User: The target is the S1-like domain of eukaryotic translation initiation factor 1A from Schizosaccharomyces pombe, and the binder is a nanobody.

Target: EKRELTYAEEGQMYAQVTKMLGNGRIEAACFDGVKRLGHIRGKLRKKVWINQGDIILLSLREFQDEKGDVILKYT

Starting design: QVQLQESGGGLVQAGGSLRLSCAASGRTGSIAAVGWYRQAPGKEREFVATIQRDGRTYYADSVKGRFTISRDNAKNTVYLQMNSLKPEDTAVYYCAALAGVWVGGRYNLDELELYWGQGTQVTVSS

Predicted structure:
């Protein structure tokens, strides 16, 4: 089966995790040059372990540009 | 399995221009983003600009209005046009690509890696 790679869409941004903050939060260097706080939703936490250095996809918050929700961990 | 080759660096006087090229080869069909970073001696590598697969671009505040990132998909090449150069732009400039990993004749679902070029020196004299 061919499956396509998930690419960032409008409102989303690739990032690399730089620091684990606990309580489902991480700090990430985003590929637009912005450092952001990422929130790992409980549903995703049950599926994957996110560590420093991982590449992730953030869904950016419209009026809190320095925050986002982790929607995908790339392996 | 993406290889990146930078070119176009050199010595230029302040106020001058240079155009850097980043030619990608190998499994280029899964490139999600290409960016430019720079590192001056004794400093940490810093973000300069990115262009994403969908064409969106982003710039560091220090280069906005002076640098332009662009792409030629036919040549698998990303460019950084650097205008109004300043001595503080002096650095080794690195190209980096975020790209999929090819295994067994296909890309793995949701696997991306960051690939780096070897760097090209830009020196801006006053």
């Amino acid at each position: 089966e061919k499956r396509e790679l998930t690419y960032a869409e409008e409102g989303q941004m690739y990032a690399q995790v730089t620091k684990m903050l606990g309580n489902g939060r991480i700090e990430a260097a985003c590929f637009d040059g912005v450092k952001r706080l990422g929130h790992i939703r409980g549903k995703l936490r049950k599926k994957v372990w996110i560590n420093q250095g991982d590449i992730i996809l953030l869904s950016l918050r419209e009026f809190q540009d320095e925050k986002g929700d982790v929607i995908l961990k790339y392996t | 399995q993406v290889q990146l080759q930078e070119s176009g660096g050199g010595l230029v006087q302040a106020g001058g221009s240079l155009r850097l090229s980043c030619a990608a080869s190998g499994r280029t069909g899964s490139i999600a983003a290409v960016g430019w970073y720079r590192q001056a001696p004794g400093k940490e590598r810093e973000f300069v600009a990115t262009i994403q697969r969908d064409g969106r671009t982003y710039y560091a505040d220090s280069v906005k209005g002076r640098f332009t990132i662009s792409r030629d998909n036919a040549k698998n090449t990303v460019y950084l046009q650097m205008n109004s150069l300043k001595p503080e732009d002096t650095a080794v400039y690195y190209c980096a690509a975020l790209a999929g990993v090819w295994v067994g004749g296909r890309y793995n679902l949701d696997e991306l890696e960051l690939y780096w070029g070897q760097g090209t020196q830009v020196t801006v004299s006053s």

What is the site like?

Model: It combines target strand residues, including Met13, Tyr14 and Ile55, with loop residues such as Leu5, Tyr7, Phe31 and Tyr74, giving a largely hydrophobic surface with charged neighbours. All structures and effects on binding here are computed, not measured. Numbering is sequential along each chain rather than following an antibody scheme.

User: What does Asn108Tyr do in the binder's CDR3?

Model: It roughly matches the starting design in silico and is not kept. Tyrosine rests against target Leu5, which asparagine only grazes. Elsewhere, polar contacts form with the target's N-terminus, but binder Arg53 approaches the like-charged target Arg3, and binder Thr50 loses its hydrogen bond to the target's Phe31 backbone. These changes may cancel.

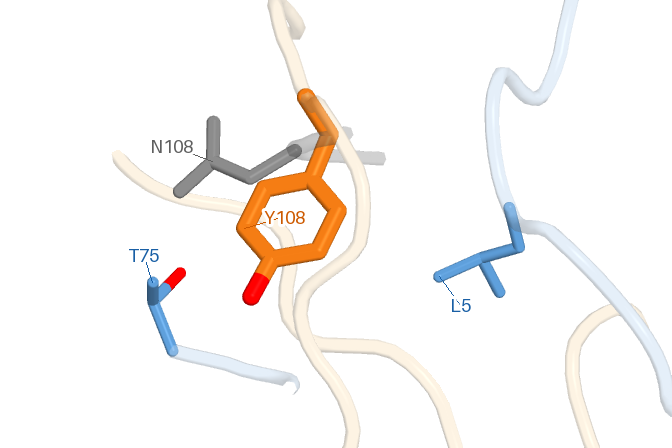
Asn108Tyr, with the old side chain gray, the new one orange, and target Leu5 and Thr75 blue. In every panel, a dashed line is a polar contact in that particular model; the description keeps to bonds found in a majority of the models.

User: And Arg56Thr in CDR2 with Gly100Tyr in CDR3?

Model: This pair underperforms the start by a wide margin in silico. Where glycine only brushes Leu5, tyrosine contacts target Leu5, Thr6, Tyr7 and Tyr74. However, binder positions 56 and 50 lose hydrogen bonds to the target's Glu9 and Phe31 backbones, and binder Gln52 leaves target Met13 and Tyr14. The new contacts may come at the expense of CDR2's fit.

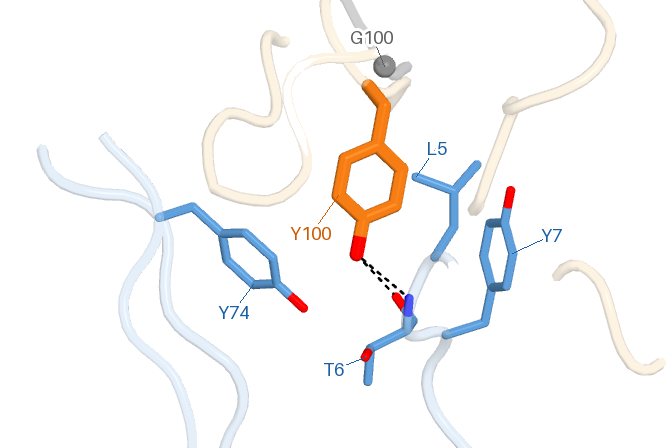
Gly100Tyr with target Leu5, Thr6, Tyr7 and Tyr74.

User: What about Ala32Ile in CDR1 with Leu109Asn in CDR3?

Model: In silico, it underperforms. Isoleucine keeps alanine's contacts with target Tyr7 and Tyr14. Asparagine engages target Arg3, Glu4 and Leu5 more closely than leucine, hydrogen bonding to the Glu4 backbone. Yet binder Gln52 loses target Met13, and binder Leu112 loses target Tyr14. Neither edit can be blamed alone.

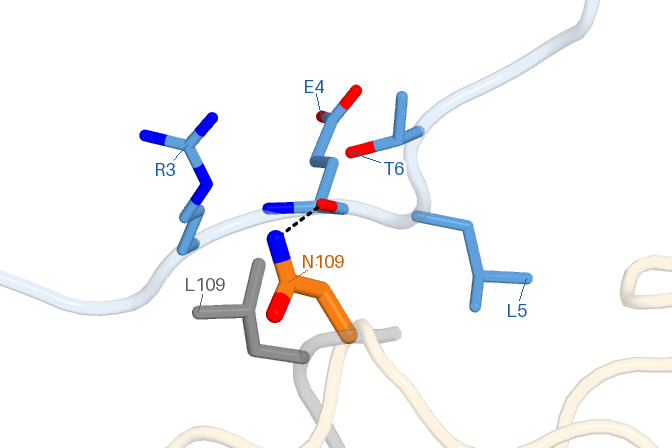
Leu109Asn with target Arg3, Glu4, Leu5 and Thr6.

User: How does Ala32Val fare with Asp54Met in CDR2?

Model: The step underperforms in silico. Valine touches the same tyrosines as alanine, while methionine finds no lasting partner where aspartate skims target Ala8. Binder Gln52 and Arg56 lose their original contacts, which may explain the decline.

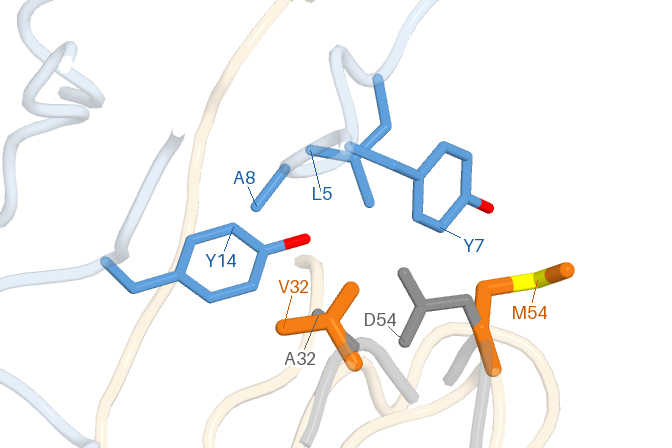
Ala32Val and Asp54Met with target Leu5, Tyr7, Ala8 and Tyr14.

User: And Thr50Tyr with Tyr58Phe, both in CDR2?

Model: Together they underperform in silico. Without its hydroxyl, the ring at 58 still meets target Met13 and Asp32. Position 50 trades its hydrogen bond for ring contacts with target Met13, Phe31 and Asp32, while binder Gln52 loses target Met13 and Tyr14.

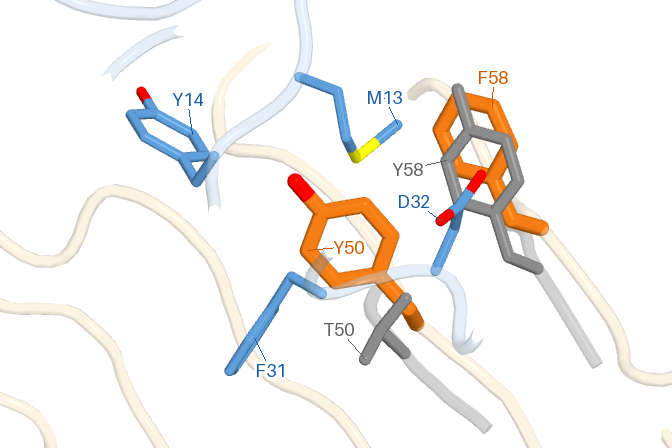
Thr50Tyr and Tyr58Phe with target Met13, Tyr14, Phe31 and Asp32.

User: What does Thr50Phe do alone?

Model: It underperforms the start in silico. The ring lies against target Met13 and Phe31, and binder Tyr37 takes over threonine's hydrogen bond to the Phe31 backbone. Binder Gln52 again loses its contacts, suggesting that a ring at 50 crowds its neighbour.

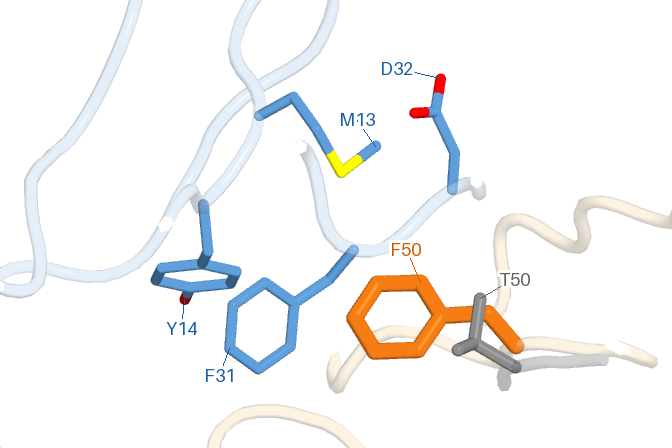
Thr50Phe with target Met13, Tyr14, Phe31 and Asp32.

User: What about Thr50Ile with Leu98Trp in CDR3?

Model: This design underperforms heavily in silico. It cannot be placed reliably on the target, so no new contacts explain the result. Originally, binder Leu98 sits against target Tyr14 and Phe31. Tryptophan may be too large there, but isoleucine also removes the hydroxyl at 50.

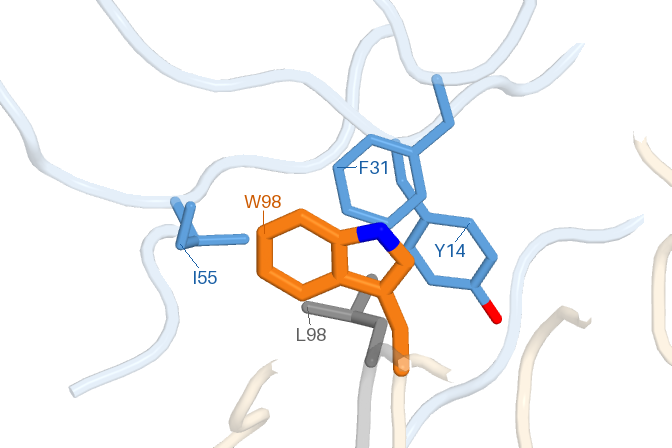
Leu98Trp with target Tyr14, Phe31 and Ile55.

User: And Thr50Tyr by itself?

Model: It underperforms in silico even without Tyr58Phe. As with phenylalanine, contacts with target Met13 and Phe31 replace threonine's hydrogen bond, and binder Gln52 disengages. A new salt bridge between binder Arg56 and target Glu10 apparently does not compensate. The start remains the best design so far.

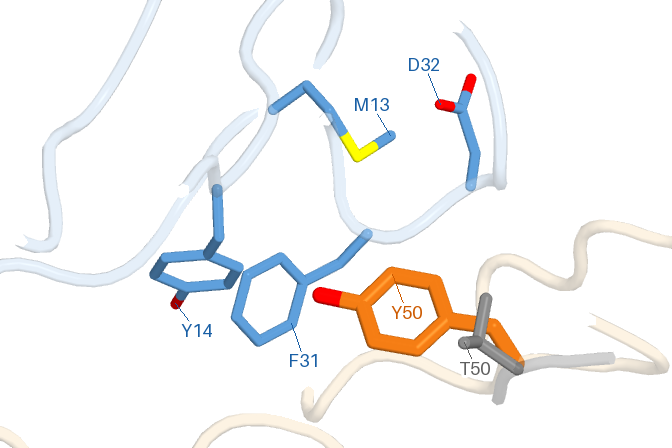
Thr50Tyr with target Met13, Tyr14, Phe31 and Asp32.

User: How does Ala32Ile fare with Gln52Phe in CDR2?

Model: The pair outperforms the start in silico and becomes the best design so far. Isoleucine retains target Tyr7 and Tyr14. Phenylalanine keeps glutamine's contacts with target Met13 and Tyr14 and also reaches Phe31, although binder Arg56 loses its hydrogen bond. A nonpolar ring plausibly suits this hydrophobic patch better than an amide, but neither edit is tested alone.

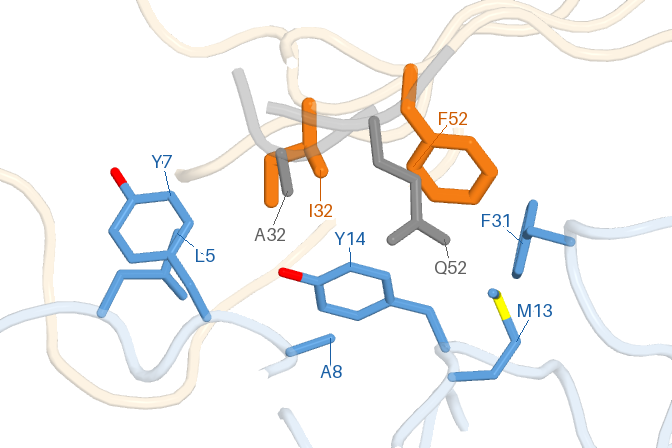
Gln52Phe and Ala32Ile with target Tyr7, Met13, Tyr14 and Phe31.

User: What does Asn108Tyr do on this background?

Model: Here it underperforms in silico and is dropped. Asparagine lightly touches target Arg3 and Leu5, while tyrosine only grazes Leu5. Binder Leu114 gains target Ile55, so the contacts offer no clear explanation.

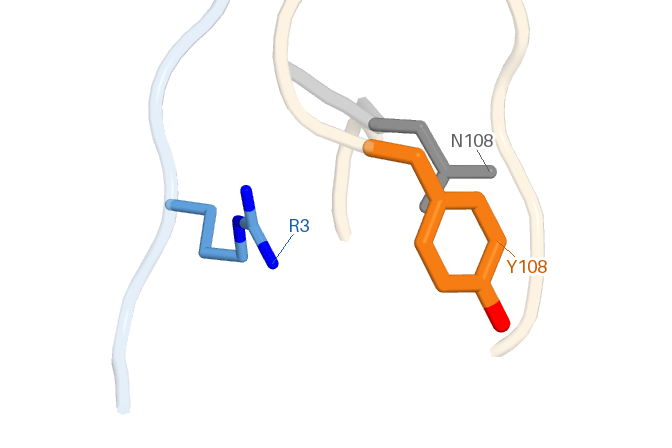
Asn108Tyr with target Arg3.

User: And Phe52Tyr?

Model: In silico, it greatly underperforms the best design so far. Phenylalanine nestles against target Met13, Tyr14 and Phe31, whereas the tyrosine variant has no dependable modelled placement. Only a hydroxyl is added, so the patch may lack room or a hydrogen-bond partner at the ring's tip.

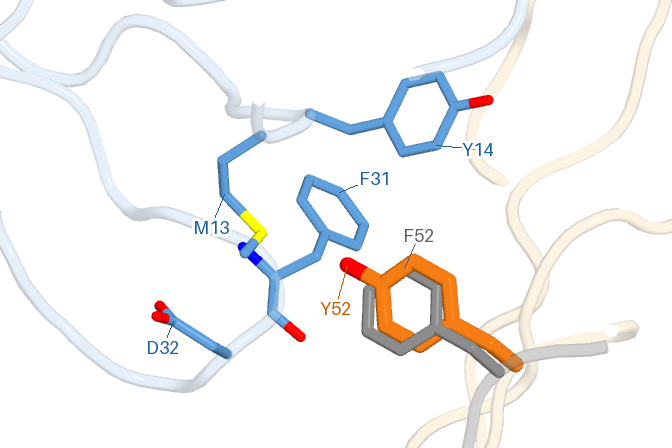
Phe52Tyr with target Met13, Tyr14, Phe31 and Asp32.

User: What about Tyr107Phe with Asp110Gly in CDR3?

Model: This step outperforms the best design so far in silico, and both edits carry forward. Position 107 shifts its faint contacts from target Arg3 and Glu4 to Leu5 and Tyr7. Aspartate at 110 hydrogen bonds to target Thr6 and Thr75 and touches Leu72 and Tyr74; glycine instead forms a backbone-to-backbone hydrogen bond with target Arg3. Its flexibility may let the loop settle differently, though the two edits' effects cannot be separated.

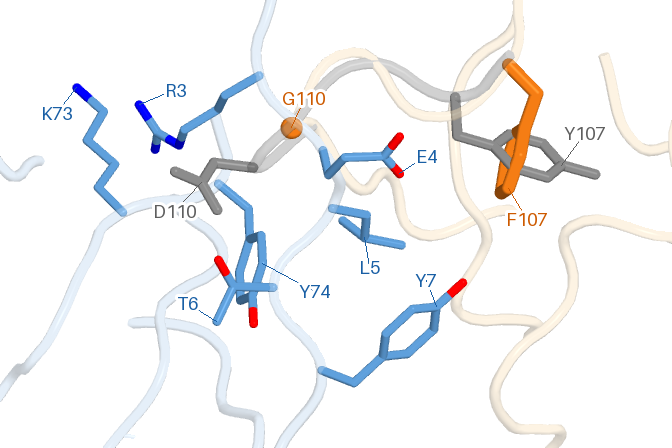
Asp110Gly and Tyr107Phe with target Arg3, Leu5, Thr6, Tyr7 and Tyr74.

User: And Ile32Tyr in CDR1 with Arg53Met in CDR2?

Model: They underperform sharply in silico and are discarded. Tyrosine keeps target Tyr7 but loses isoleucine's contact with Tyr14, while neither residue at 53 holds a stable contact. CDR3 gains contacts near the target's N-terminus, but binder Leu112 loses target Leu5. Excess bulk at 32 is a plausible, unproven cause.

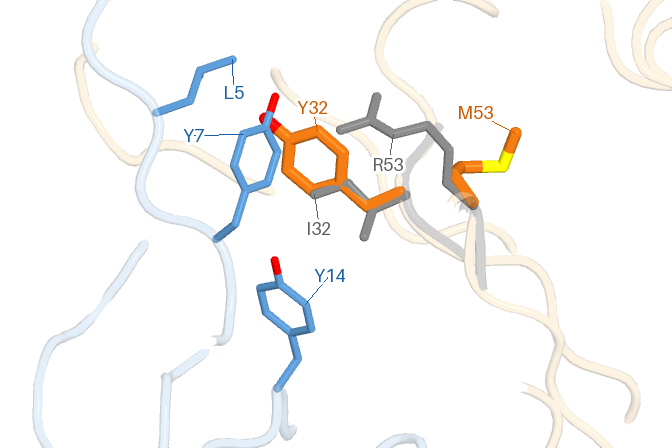
Ile32Tyr and Arg53Met with target Leu5, Tyr7 and Tyr14.

User: What does Leu109Asn do alone?

Model: It slightly outperforms the best design so far in silico and is kept. Leucine rests against target Lys2, whereas asparagine merely brushes Arg3. The contacts do not explain the gain, though a polar residue may suit these charged surroundings.

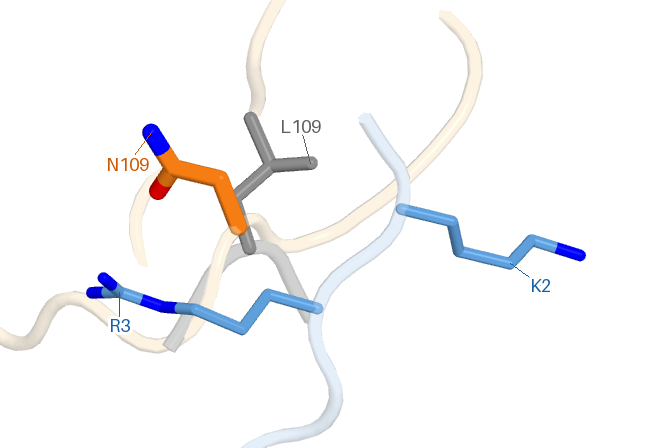
Leu109Asn with target Lys2 and Arg3.

User: Which design is best overall?

Model: The one carrying Ala32Ile, Gln52Phe, Tyr107Phe, Leu109Asn and Asp110Gly. It far outperforms the start in silico, and its interface is predicted with confidence.

Final design: QVQLQESGGGLVQAGGSLRLSCAASGRTGSIIAVGWYRQAPGKEREFVATIFRDGRTYYADSVKGRFTISRDNAKNTVYLQMNSLKPEDTAVYYCAALAGVWVGGRFNNGELELYWGQGTQVTVSS

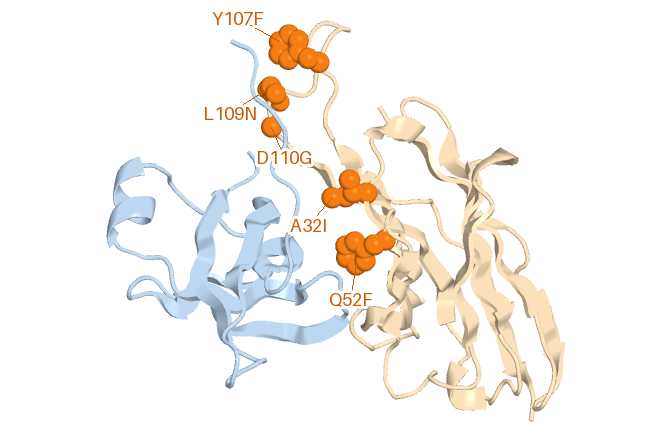
The final complex, with the target pale blue, the binder pale orange, and side chains that differ from the start as orange spheres.

User: What does this target want from a binder?

Model: The predictions favor well-sized hydrophobic side chains around target Tyr14 and Phe31. Binder Phe52 and Leu98 touch both, Ile32 spans target Tyr7 and Tyr14, and binder Leu114 meets Phe31. Binder Leu112 reaches target Leu5, Tyr14, Ile55 and Tyr74, while the aromatic binder residues Phe47 and Tyr58 lie against target Asp32.

They also favor a small threonine at binder position 50, hydrogen bonded to the target's Phe31 backbone. Beside the target's N-terminal loop, they prefer binder Phe107 together with Gly110 and, slightly, Asn109 on that background.

They disfavor rings at 50, tyrosine at 52 and, with less certainty because the edits come in pairs, large aromatics at 32, 98 and 100. Tyrosine at 108 brings no predicted benefit. Extra contacts generally fail to improve predicted binding when they cost the binder part of its hold on target Met13 and Tyr14.